User: A tyrosine sits on a helix of my target, amid a largely hydrophobic patch. The target is a STAS domain-containing protein from bacterium ADurb.Bin236, and the binder is a nanobody, numbered sequentially rather than by an antibody scheme.

Target: MRDLKVEAKQADNGIELQLVGELIFSDTKQFMTDIPIRVRDKGPCVILNLDKLKFIDSAGLGSILYVSEALRMQCQSLRIINANNIIKNLLSKIKGVGTFILED

Starting nanobody: EVQLVESGGGLVQTGGSLRLSCTASGSLSDFVYMGWYRQVPGTQYELVAGIVSGGLTLYEDSVKGRFTISRDNAKNTLYLQMNSLKPEDTGMYYCAGFNAVTISVSWGQGTQVTVSS

Folding the sequences together gives this model.
Amino acid sequence: MRDLKVEAKQADNGIELQLVGELIFSDTKQFMTDIPIRVRDKGPCVILNLDKLKFIDSAGLGSILYVSEALRMQCQSLRIINANNIIKNLLSKIKGVGTFILED
Amino acid sequence: EVQLVESGGGLVQTGGSLRLSCTASGSLSDFVYMGWYRQVPGTQYELVAGIVSGGLTLYEDSVKGRFTISRDNAKNTLYLQMNSLKPEDTGMYYCAGFNAVTISVSWGQGTQVTVSS
């Protein structure tokens, strides 16, 4: 059963991806492979909207780091918005390597 | 905190090769993402190559075909094989990674690579 859906919408300077469900080990290979391709050439600003993301495991956190670096190589920034408090705290612990911006 | 220690840097002529090693004080298999970064002083860090625990790799365009990242969990070591070196590859090289057991990021102290013309 698929635990993650990714829904795209146009944003002013790029693209916003809403993550729905959970980002866990079983989803991470597809996530890391597909997201850079899906957002390529869609503008300089990529937003991950986590308002409907319920859970992320450690593999999911690693996949966020991978995607942030892949996007940087495509001259795109990664901005993360609307994470719940638990997920926000986890993401704050990984910012030392990643280049993403974590918003409140 | 798990420590990362780099070695293998040095002075090499253009066209030469070096292999960098990064040894972890804990288990390397606990890192779900690791990468090699480089910096010329006064500039921002640049990702050179990355690897995830499932084997997917990522390379900066300027090093594709010349550099290879690999990990050897039995030796608890991350490697960067650097071939066909250019003066532009000169910099301090760091390994870094995200440890999924400790939920923390680790950085090494760096190893200098200098490529002479």

Expert: That is the target's Tyr66. All structures and binding outcomes here are computed, not measured. Each round compares an edited nanobody with the parent sequence, meaning the best design so far.

User: What consequence does p.Val105His, in CDR3, have for binding?

Expert: Predicted binding becomes much weaker. Val105 rests against the target's Val97, whereas the variant cannot be placed reliably. A larger, polar ring may fit poorly there.

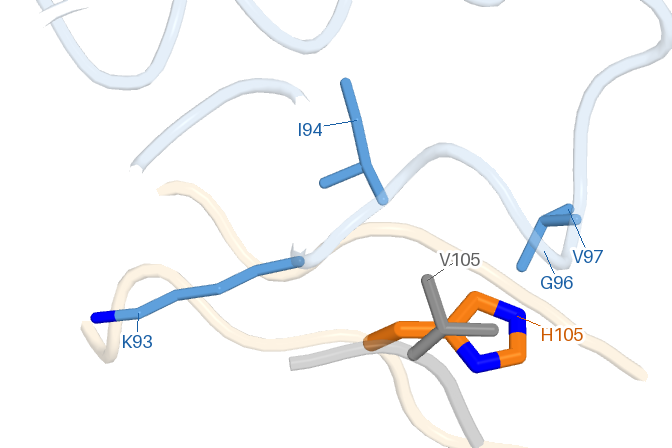
The p.Val105His edit near target Ile94, Gly96 and Val97, with the old side chain gray, the new one orange and target residues blue. Dashes in these pictures mark polar contacts in a single prediction; only those that persist from model to model count as bonds in the text.

User: How's binding affected by p.Tyr33Ile, in CDR1?

Expert: Negatively, in the prediction. Tyr33 lies against target Leu65 and Val97, and with isoleucine the binding geometry is uncertain. Isoleucine is hydrophobic too, but probably lacks the ring's reach and broad face.

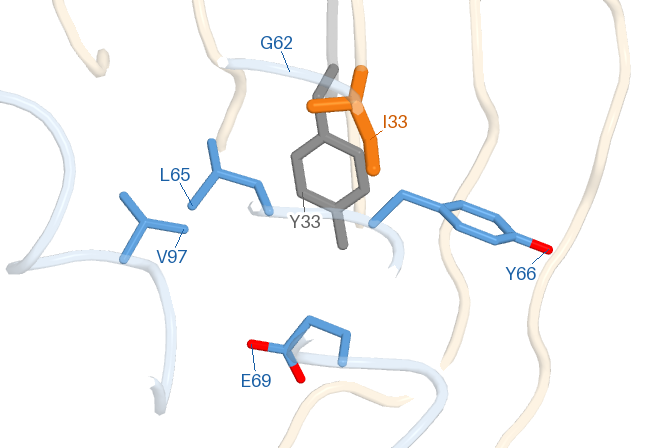
The p.Tyr33Ile edit near target Leu65, Tyr66 and Val97.

User: Does pairing p.Leu56Phe in CDR2 with p.Phe98Trp in CDR3 do anything to binding at all?

Expert: Yes, it is predicted to weaken it. Leu56 meets target Tyr66, while Phe98 contacts target Ser58, Leu61, Leu65 and Ile94. No dependable complex emerges with the larger rings, and either could be crowding the interface.

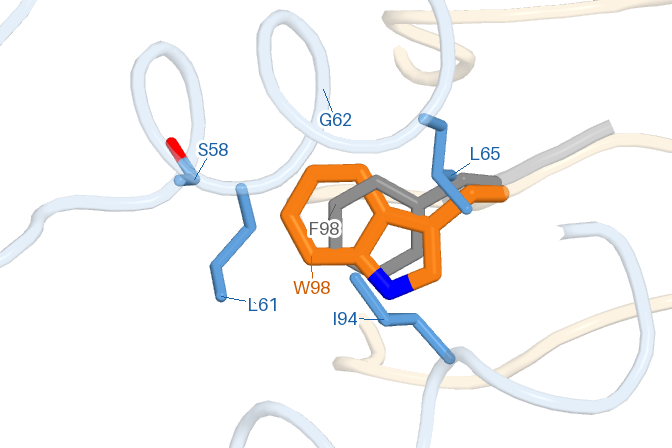
The p.Phe98Trp edit near target Ser58, Leu61, Leu65 and Ile94.

User: What consequence do p.Leu56Asn and p.Val105Leu have together?

Expert: Modelled binding becomes far weaker, and the nanobody's placement is unclear. Asparagine puts a polar amide where leucine covers target Tyr66, and leucine lengthens the side chain facing target Val97. This round cannot separate their effects.

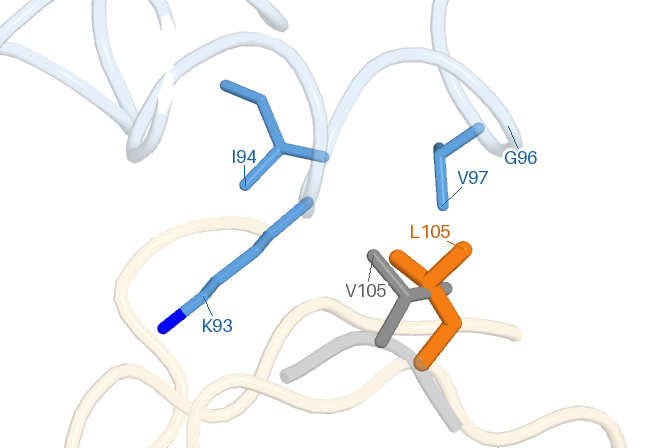
The p.Val105Leu edit near target Lys93, Ile94, Gly96 and Val97.

User: How's binding affected by p.Tyr33Pro?

Expert: Very negatively, by prediction, with no trustworthy arrangement of the two proteins. Proline removes the ring that reaches target Leu65 and Val97. It also restricts the backbone and lacks an amide hydrogen, which may explain why it fares worse than isoleucine.

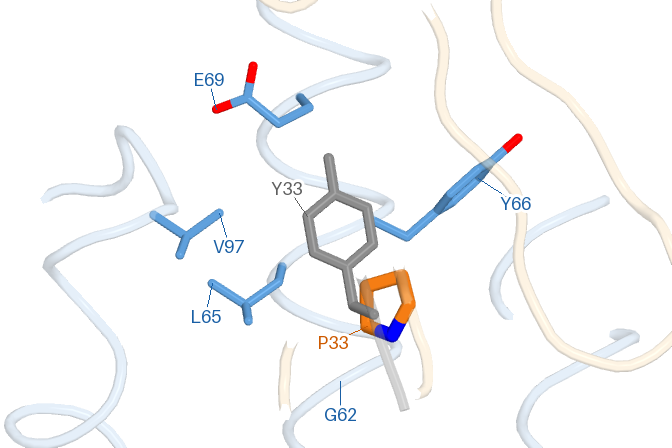
The p.Tyr33Pro edit near target Gly62, Leu65 and Val97.

User: Do p.Tyr33Leu and p.Val105Ser do anything to binding?

Expert: Yes, they greatly weaken computed binding. Both original residues touch target Val97, and both replacements offer less nonpolar surface. That could loosen the patch, though the model is too uncertain to show it.

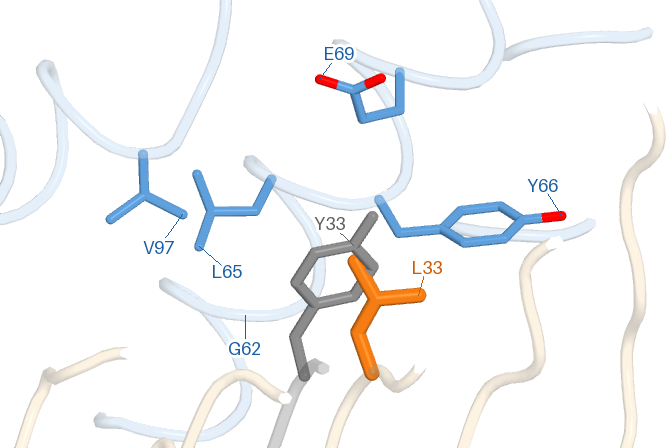
The p.Tyr33Leu edit near target Leu65, Tyr66 and Val97.

User: What follows from p.Leu58Met in CDR2 with p.Ala100His in CDR3?

Expert: Binding is expected to become weaker. Leu58 nestles among target Tyr66, Glu69, Ala70 and Met73, while Ala100 only grazes target Ser58. The variant has no well-defined placement. Methionine's flexibility or histidine's bulk could be responsible.

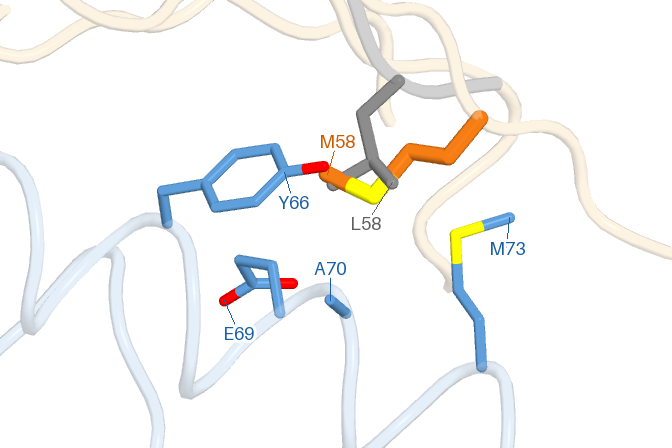
The p.Leu58Met edit near target Tyr66, Glu69, Ala70 and Met73.

User: How's binding affected by p.Val105Leu alone?

Expert: Negatively, according to the prediction. Valine's contact with target Val97 gives way to an unresolved interface, suggesting that even one extra carbon, with different branching, is awkward here. The drop is smaller than with p.Leu56Asn included, so that asparagine probably carries its own cost.

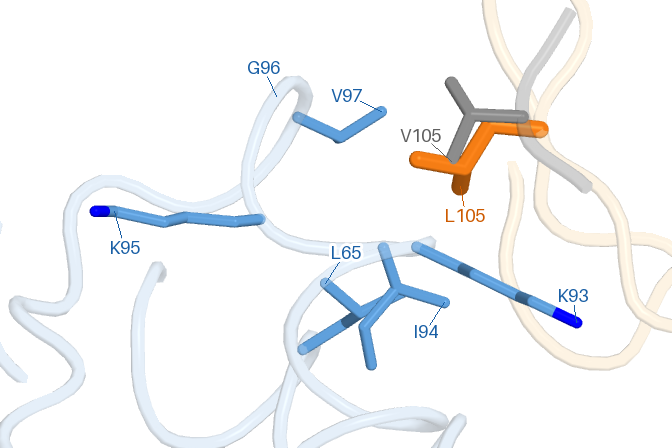
The p.Val105Leu edit near target Ile94, Lys95, Gly96 and Val97.

User: Does p.Tyr59Val in CDR2 with p.Val105Thr do anything to binding?

Expert: Yes, it strengthens predicted binding, and both edits enter the parent sequence. Thr105 keeps the contact with target Val97 and adds Ile94 and Gly96. Position 59 only brushes target Met73 before and after. Elsewhere, nanobody Val32 gains target Ser58, and Phe98 gains target Lys93.

Threonine retains valine's compact, branched shape, and its hydroxyl may suit the nearby target backbone. Still, neither edit is tested alone, so the credit belongs to the pair.

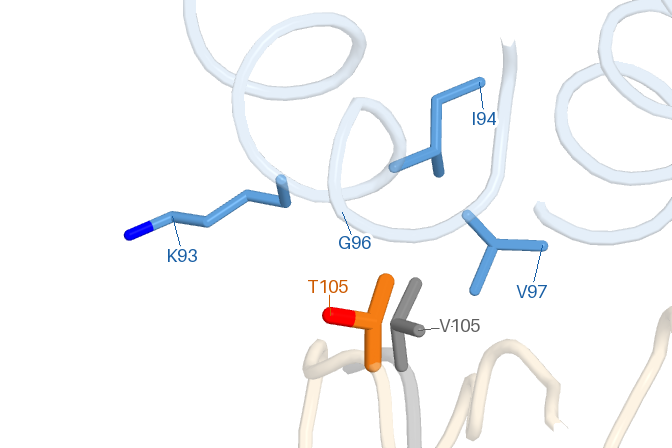
The p.Val105Thr edit near target Lys93, Ile94, Gly96 and Val97.

User: What consequence does p.Leu58Ile have?

Expert: Predicted binding becomes weaker. Isoleucine touches the same target residues as leucine: Tyr66, Glu69, Ala70 and Met73. A hydrogen bond from nanobody Tyr37 to target Glu69 disappears. Branching closer to the backbone may shift the fit, but the contacts offer no firm explanation.

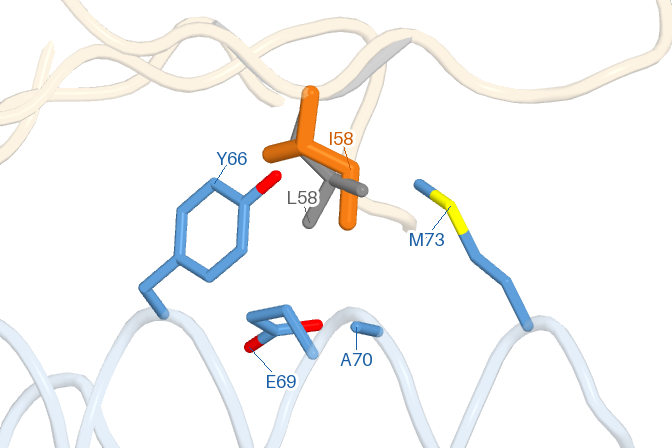
The p.Leu58Ile edit near target Tyr66, Glu69, Ala70 and Met73.

User: How's binding affected by p.Val52Thr and p.Leu56Asn, both in CDR2?

Expert: Very negatively, as modelled. In the parent sequence, both residues contact target Met32 and Tyr66, and Leu56 also reaches Thr33. The variant cannot be positioned with confidence. Burying polar groups against methionine and an aromatic ring probably sheds water without enough compensation, though each edit's share is unknown.

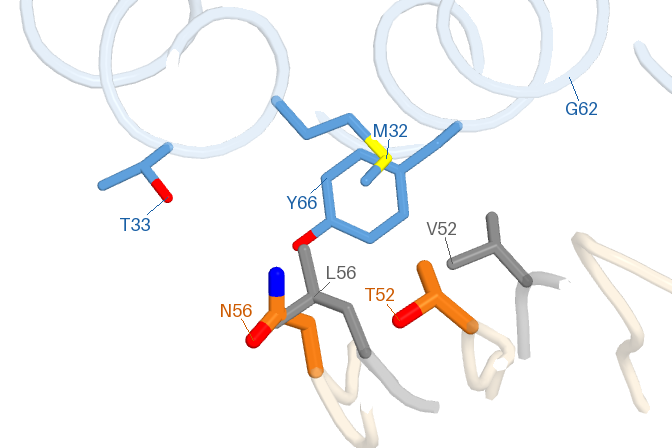
The p.Val52Thr and p.Leu56Asn edits near target Met32, Thr33 and Tyr66.

User: Do p.Tyr33Asp and p.Phe98Tyr do anything to binding?

Expert: Yes, they sharply weaken it in the prediction, leaving no credible complex. Tyr33 covers target Leu65 and Val97, and Phe98 meets target Leu61, Leu65, Lys93 and Ile94. A negative charge and an added hydroxyl may both be unwelcome on this mostly oily surface.

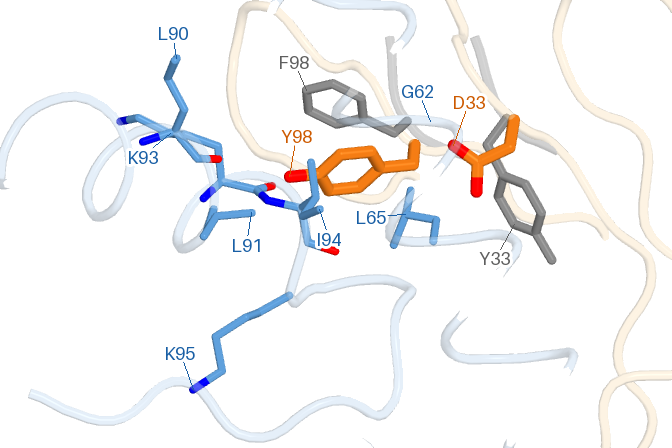
The p.Tyr33Asp and p.Phe98Tyr variant laid onto the parent's pose, near target Leu65, Lys93 and Ile94.

User: What consequence does p.Val32Pro in CDR1 have alongside p.Ala100Gly?

Expert: Computed binding becomes stronger, and both edits carry forward. Val32 touches target Ser58 and Gly62, Pro32 keeps only Ser58, and position 100 still just skims Ser58.

The gains lie elsewhere. Nanobody Tyr33 reaches target Tyr66, and Phe98 gains target Ser58 while losing Lys93. Nanobody Tyr37 trades its hydrogen bond to target Glu69 for one to the backbone of target Val97, so the Glu69 bond seems dispensable. Proline may steady one loop while glycine frees the other, but their contributions cannot be separated.

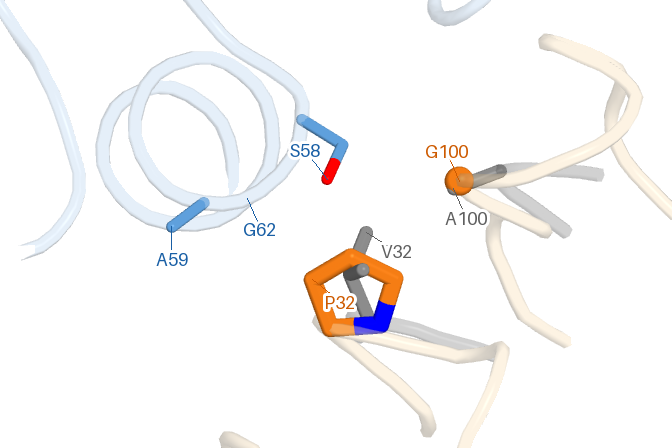
The p.Val32Pro and p.Ala100Gly edits near target Ser58, Ala59 and Gly62.

User: How's binding affected by p.Leu56Ile?

Expert: Negatively, in the model. Leucine contacts target Met32 and Tyr66, while isoleucine keeps Tyr66 but meets Lys29 instead of Met32. The two are equal in size, so shape probably matters, and the lysine may be a poorer hydrophobic partner than the methionine.

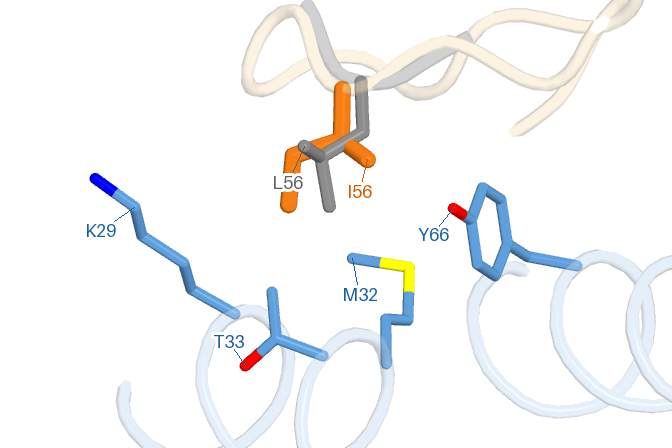
The p.Leu56Ile edit near target Lys29, Met32, Thr33 and Tyr66.

User: Does p.Tyr33Met with p.Thr57Pro in CDR2 do anything to binding?

Expert: Yes, it is predicted to weaken it greatly. Met33 retains target Leu65 and Tyr66 and adds Gly62, but loses Val97. Thr57 hardly contacts target Tyr66, whereas Pro57 makes a backbone hydrogen bond to it. Nanobody Leu47 also gains a backbone hydrogen bond to target Arg72.

New hydrogen bonds therefore do not guarantee a better prediction. Losing the ring fits the other results at position 33, although proline could also strain CDR2.

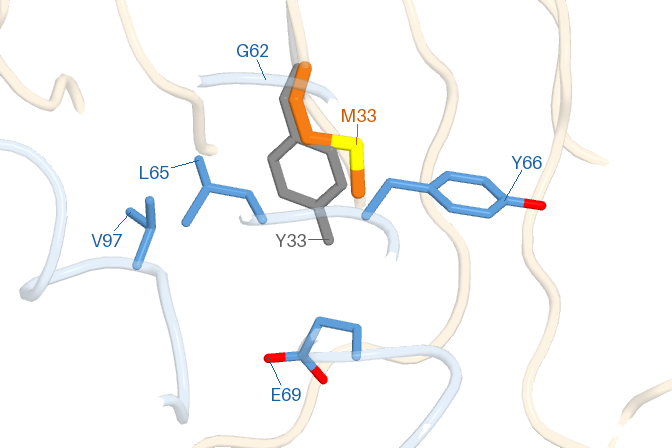
The p.Tyr33Met edit near target Gly62, Leu65, Tyr66 and Val97.

User: What consequence do p.Leu58His and p.Thr105Tyr have?

Expert: Expected binding becomes much weaker, and the interface is no longer well defined. Leu58 fits among target Tyr66, Glu69, Ala70 and Met73, and Thr105 against target Ile94, Gly96 and Val97. Rigid, polar rings may be too bulky for either spot.

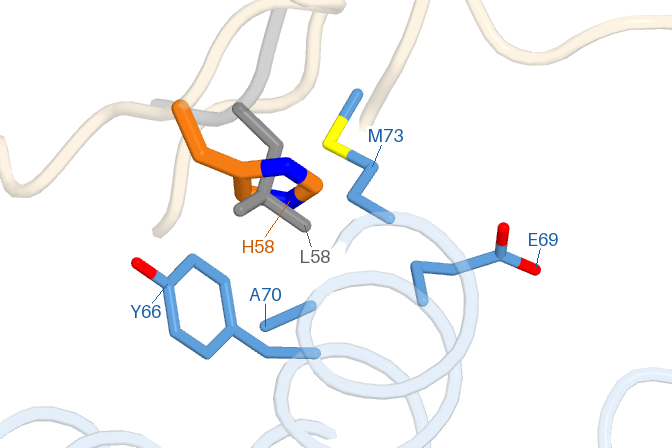
The p.Leu58His edit near target Tyr66, Glu69, Ala70 and Met73.

User: How's binding affected by p.Phe98Leu?

Expert: Positively, by prediction, and the edit joins the parent sequence. Leucine keeps phenylalanine's contacts with target Leu61, Leu65 and Ile94, giving up Ser58 and Gly62. Nanobody Ile103 gains target Leu61 and Leu56 regains target Thr33, while Thr105 loses target Gly96.

This single edit earns the credit. The smaller side chain seemingly preserves the hydrophobic contacts while letting the surrounding loops settle, consistent with the poorer showing of pairs containing tryptophan or tyrosine here.

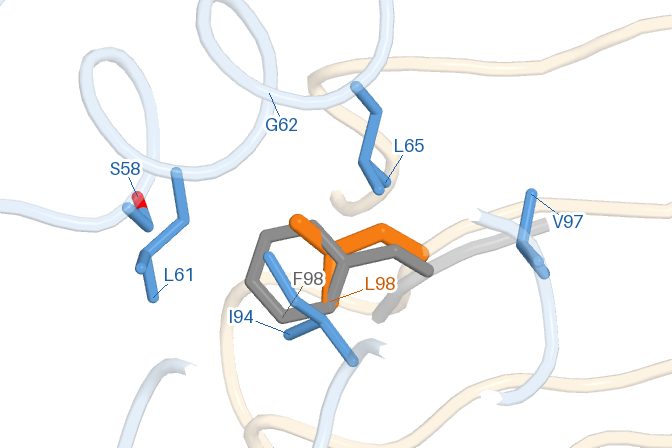
The p.Phe98Leu edit near target Leu61, Leu65 and Ile94.

User: Do p.Leu98Trp and p.Thr105Leu do anything to binding?

Expert: Yes, they markedly weaken predicted binding. Leu98 sits against target Leu61, Leu65 and Ile94, and Thr105 against target Ile94 and Val97. Enlarging both leaves the docking uncertain, plausibly through crowding around their shared partner.

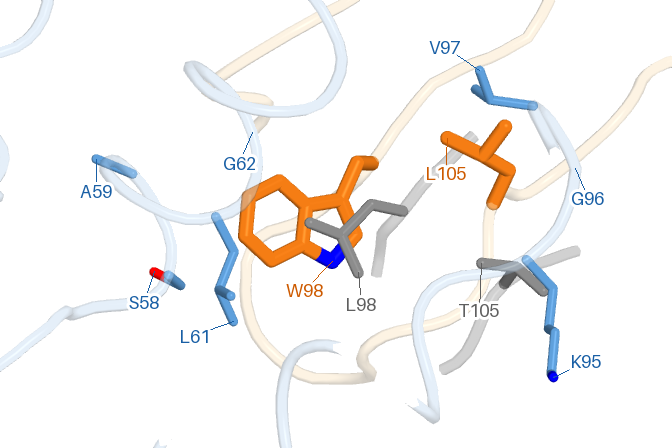
The p.Leu98Trp and p.Thr105Leu edits near target Leu61, Gly96 and Val97.

User: What consequence do p.Tyr33Glu and p.Gly100Glu have?

Expert: Modelled binding becomes far weaker, with no reliable fit. Tyr33 now spans target Gly62, Leu65, Tyr66 and Val97, while Gly100 lies at the fringe by target Ser58. One glutamate would bring charge onto a nonpolar patch, and the other might be repelled by target Asp57. Either could account for the loss.

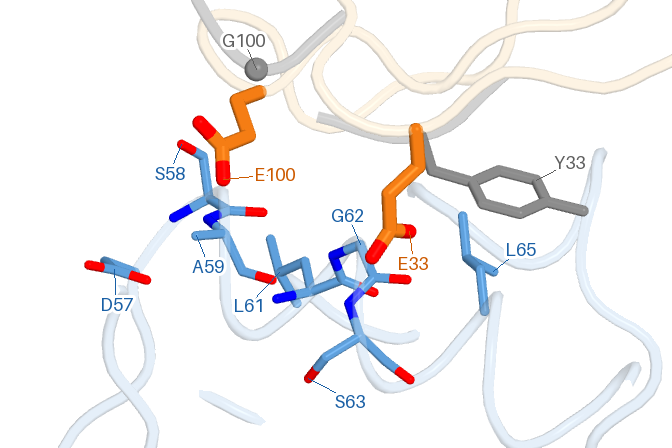
The p.Tyr33Glu and p.Gly100Glu variant laid onto the parent's pose, near target Asp57, Ser58, Gly62 and Leu65.

User: Which design comes out best overall?

Expert: The one carrying p.Val32Pro, p.Tyr59Val, p.Phe98Leu, p.Ala100Gly and p.Val105Thr. It is predicted to bind far better than the starting nanobody, and its interface is modelled with confidence.

Final nanobody: EVQLVESGGGLVQTGGSLRLSCTASGSLSDFPYMGWYRQVPGTQYELVAGIVSGGLTLVEDSVKGRFTISRDNAKNTLYLQMNSLKPEDTGMYYCAGLNGVTISTSWGQGTQVTVSS

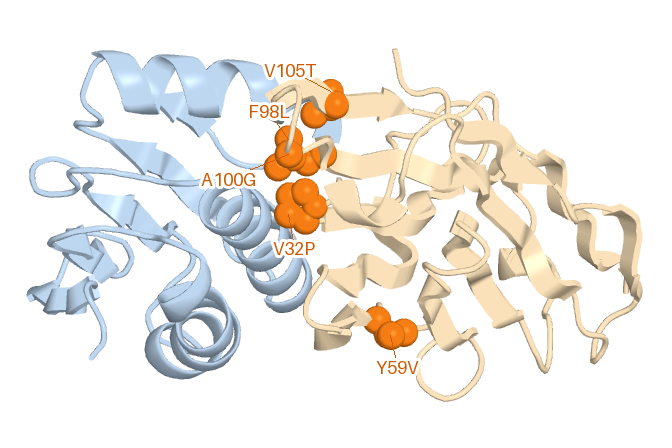
The final complex, with the target pale blue, the nanobody pale orange and side chains that differ from the start shown as orange spheres.

User: What does this target want from a binder?

Expert: The predictions favor closely fitted, mostly hydrophobic side chains against its helices. Nanobody Tyr33 bridges target Gly62, Leu65, Tyr66 and Val97, and every variant replacing that ring fares worse. Nanobody Val52, Leu56 and Leu58 surround target Tyr66, extending to Met32 on one side and Met73 on the other. At 56 and 58, leucine is preferred even over isoleucine.

In CDR3, the predictions favor leucine at 98 against target Leu61, Leu65 and Ile94, and a compact, branched residue such as threonine at 105 beside target Ile94 and Val97. Pro32 with Gly100 suits the edge near target Ser58, on the evidence of that pair alone. Framework Tyr37, Leu47 and Trp107 and CDR3 Ile103 also contact the target, but are untested.

The predictions argue against enlarging position 105 or losing the ring at 33. More tentatively, since the evidence comes from paired edits, they disfavor large rings at 98, polar residues at 52, 56 and 58, and charge on the hydrophobic patch.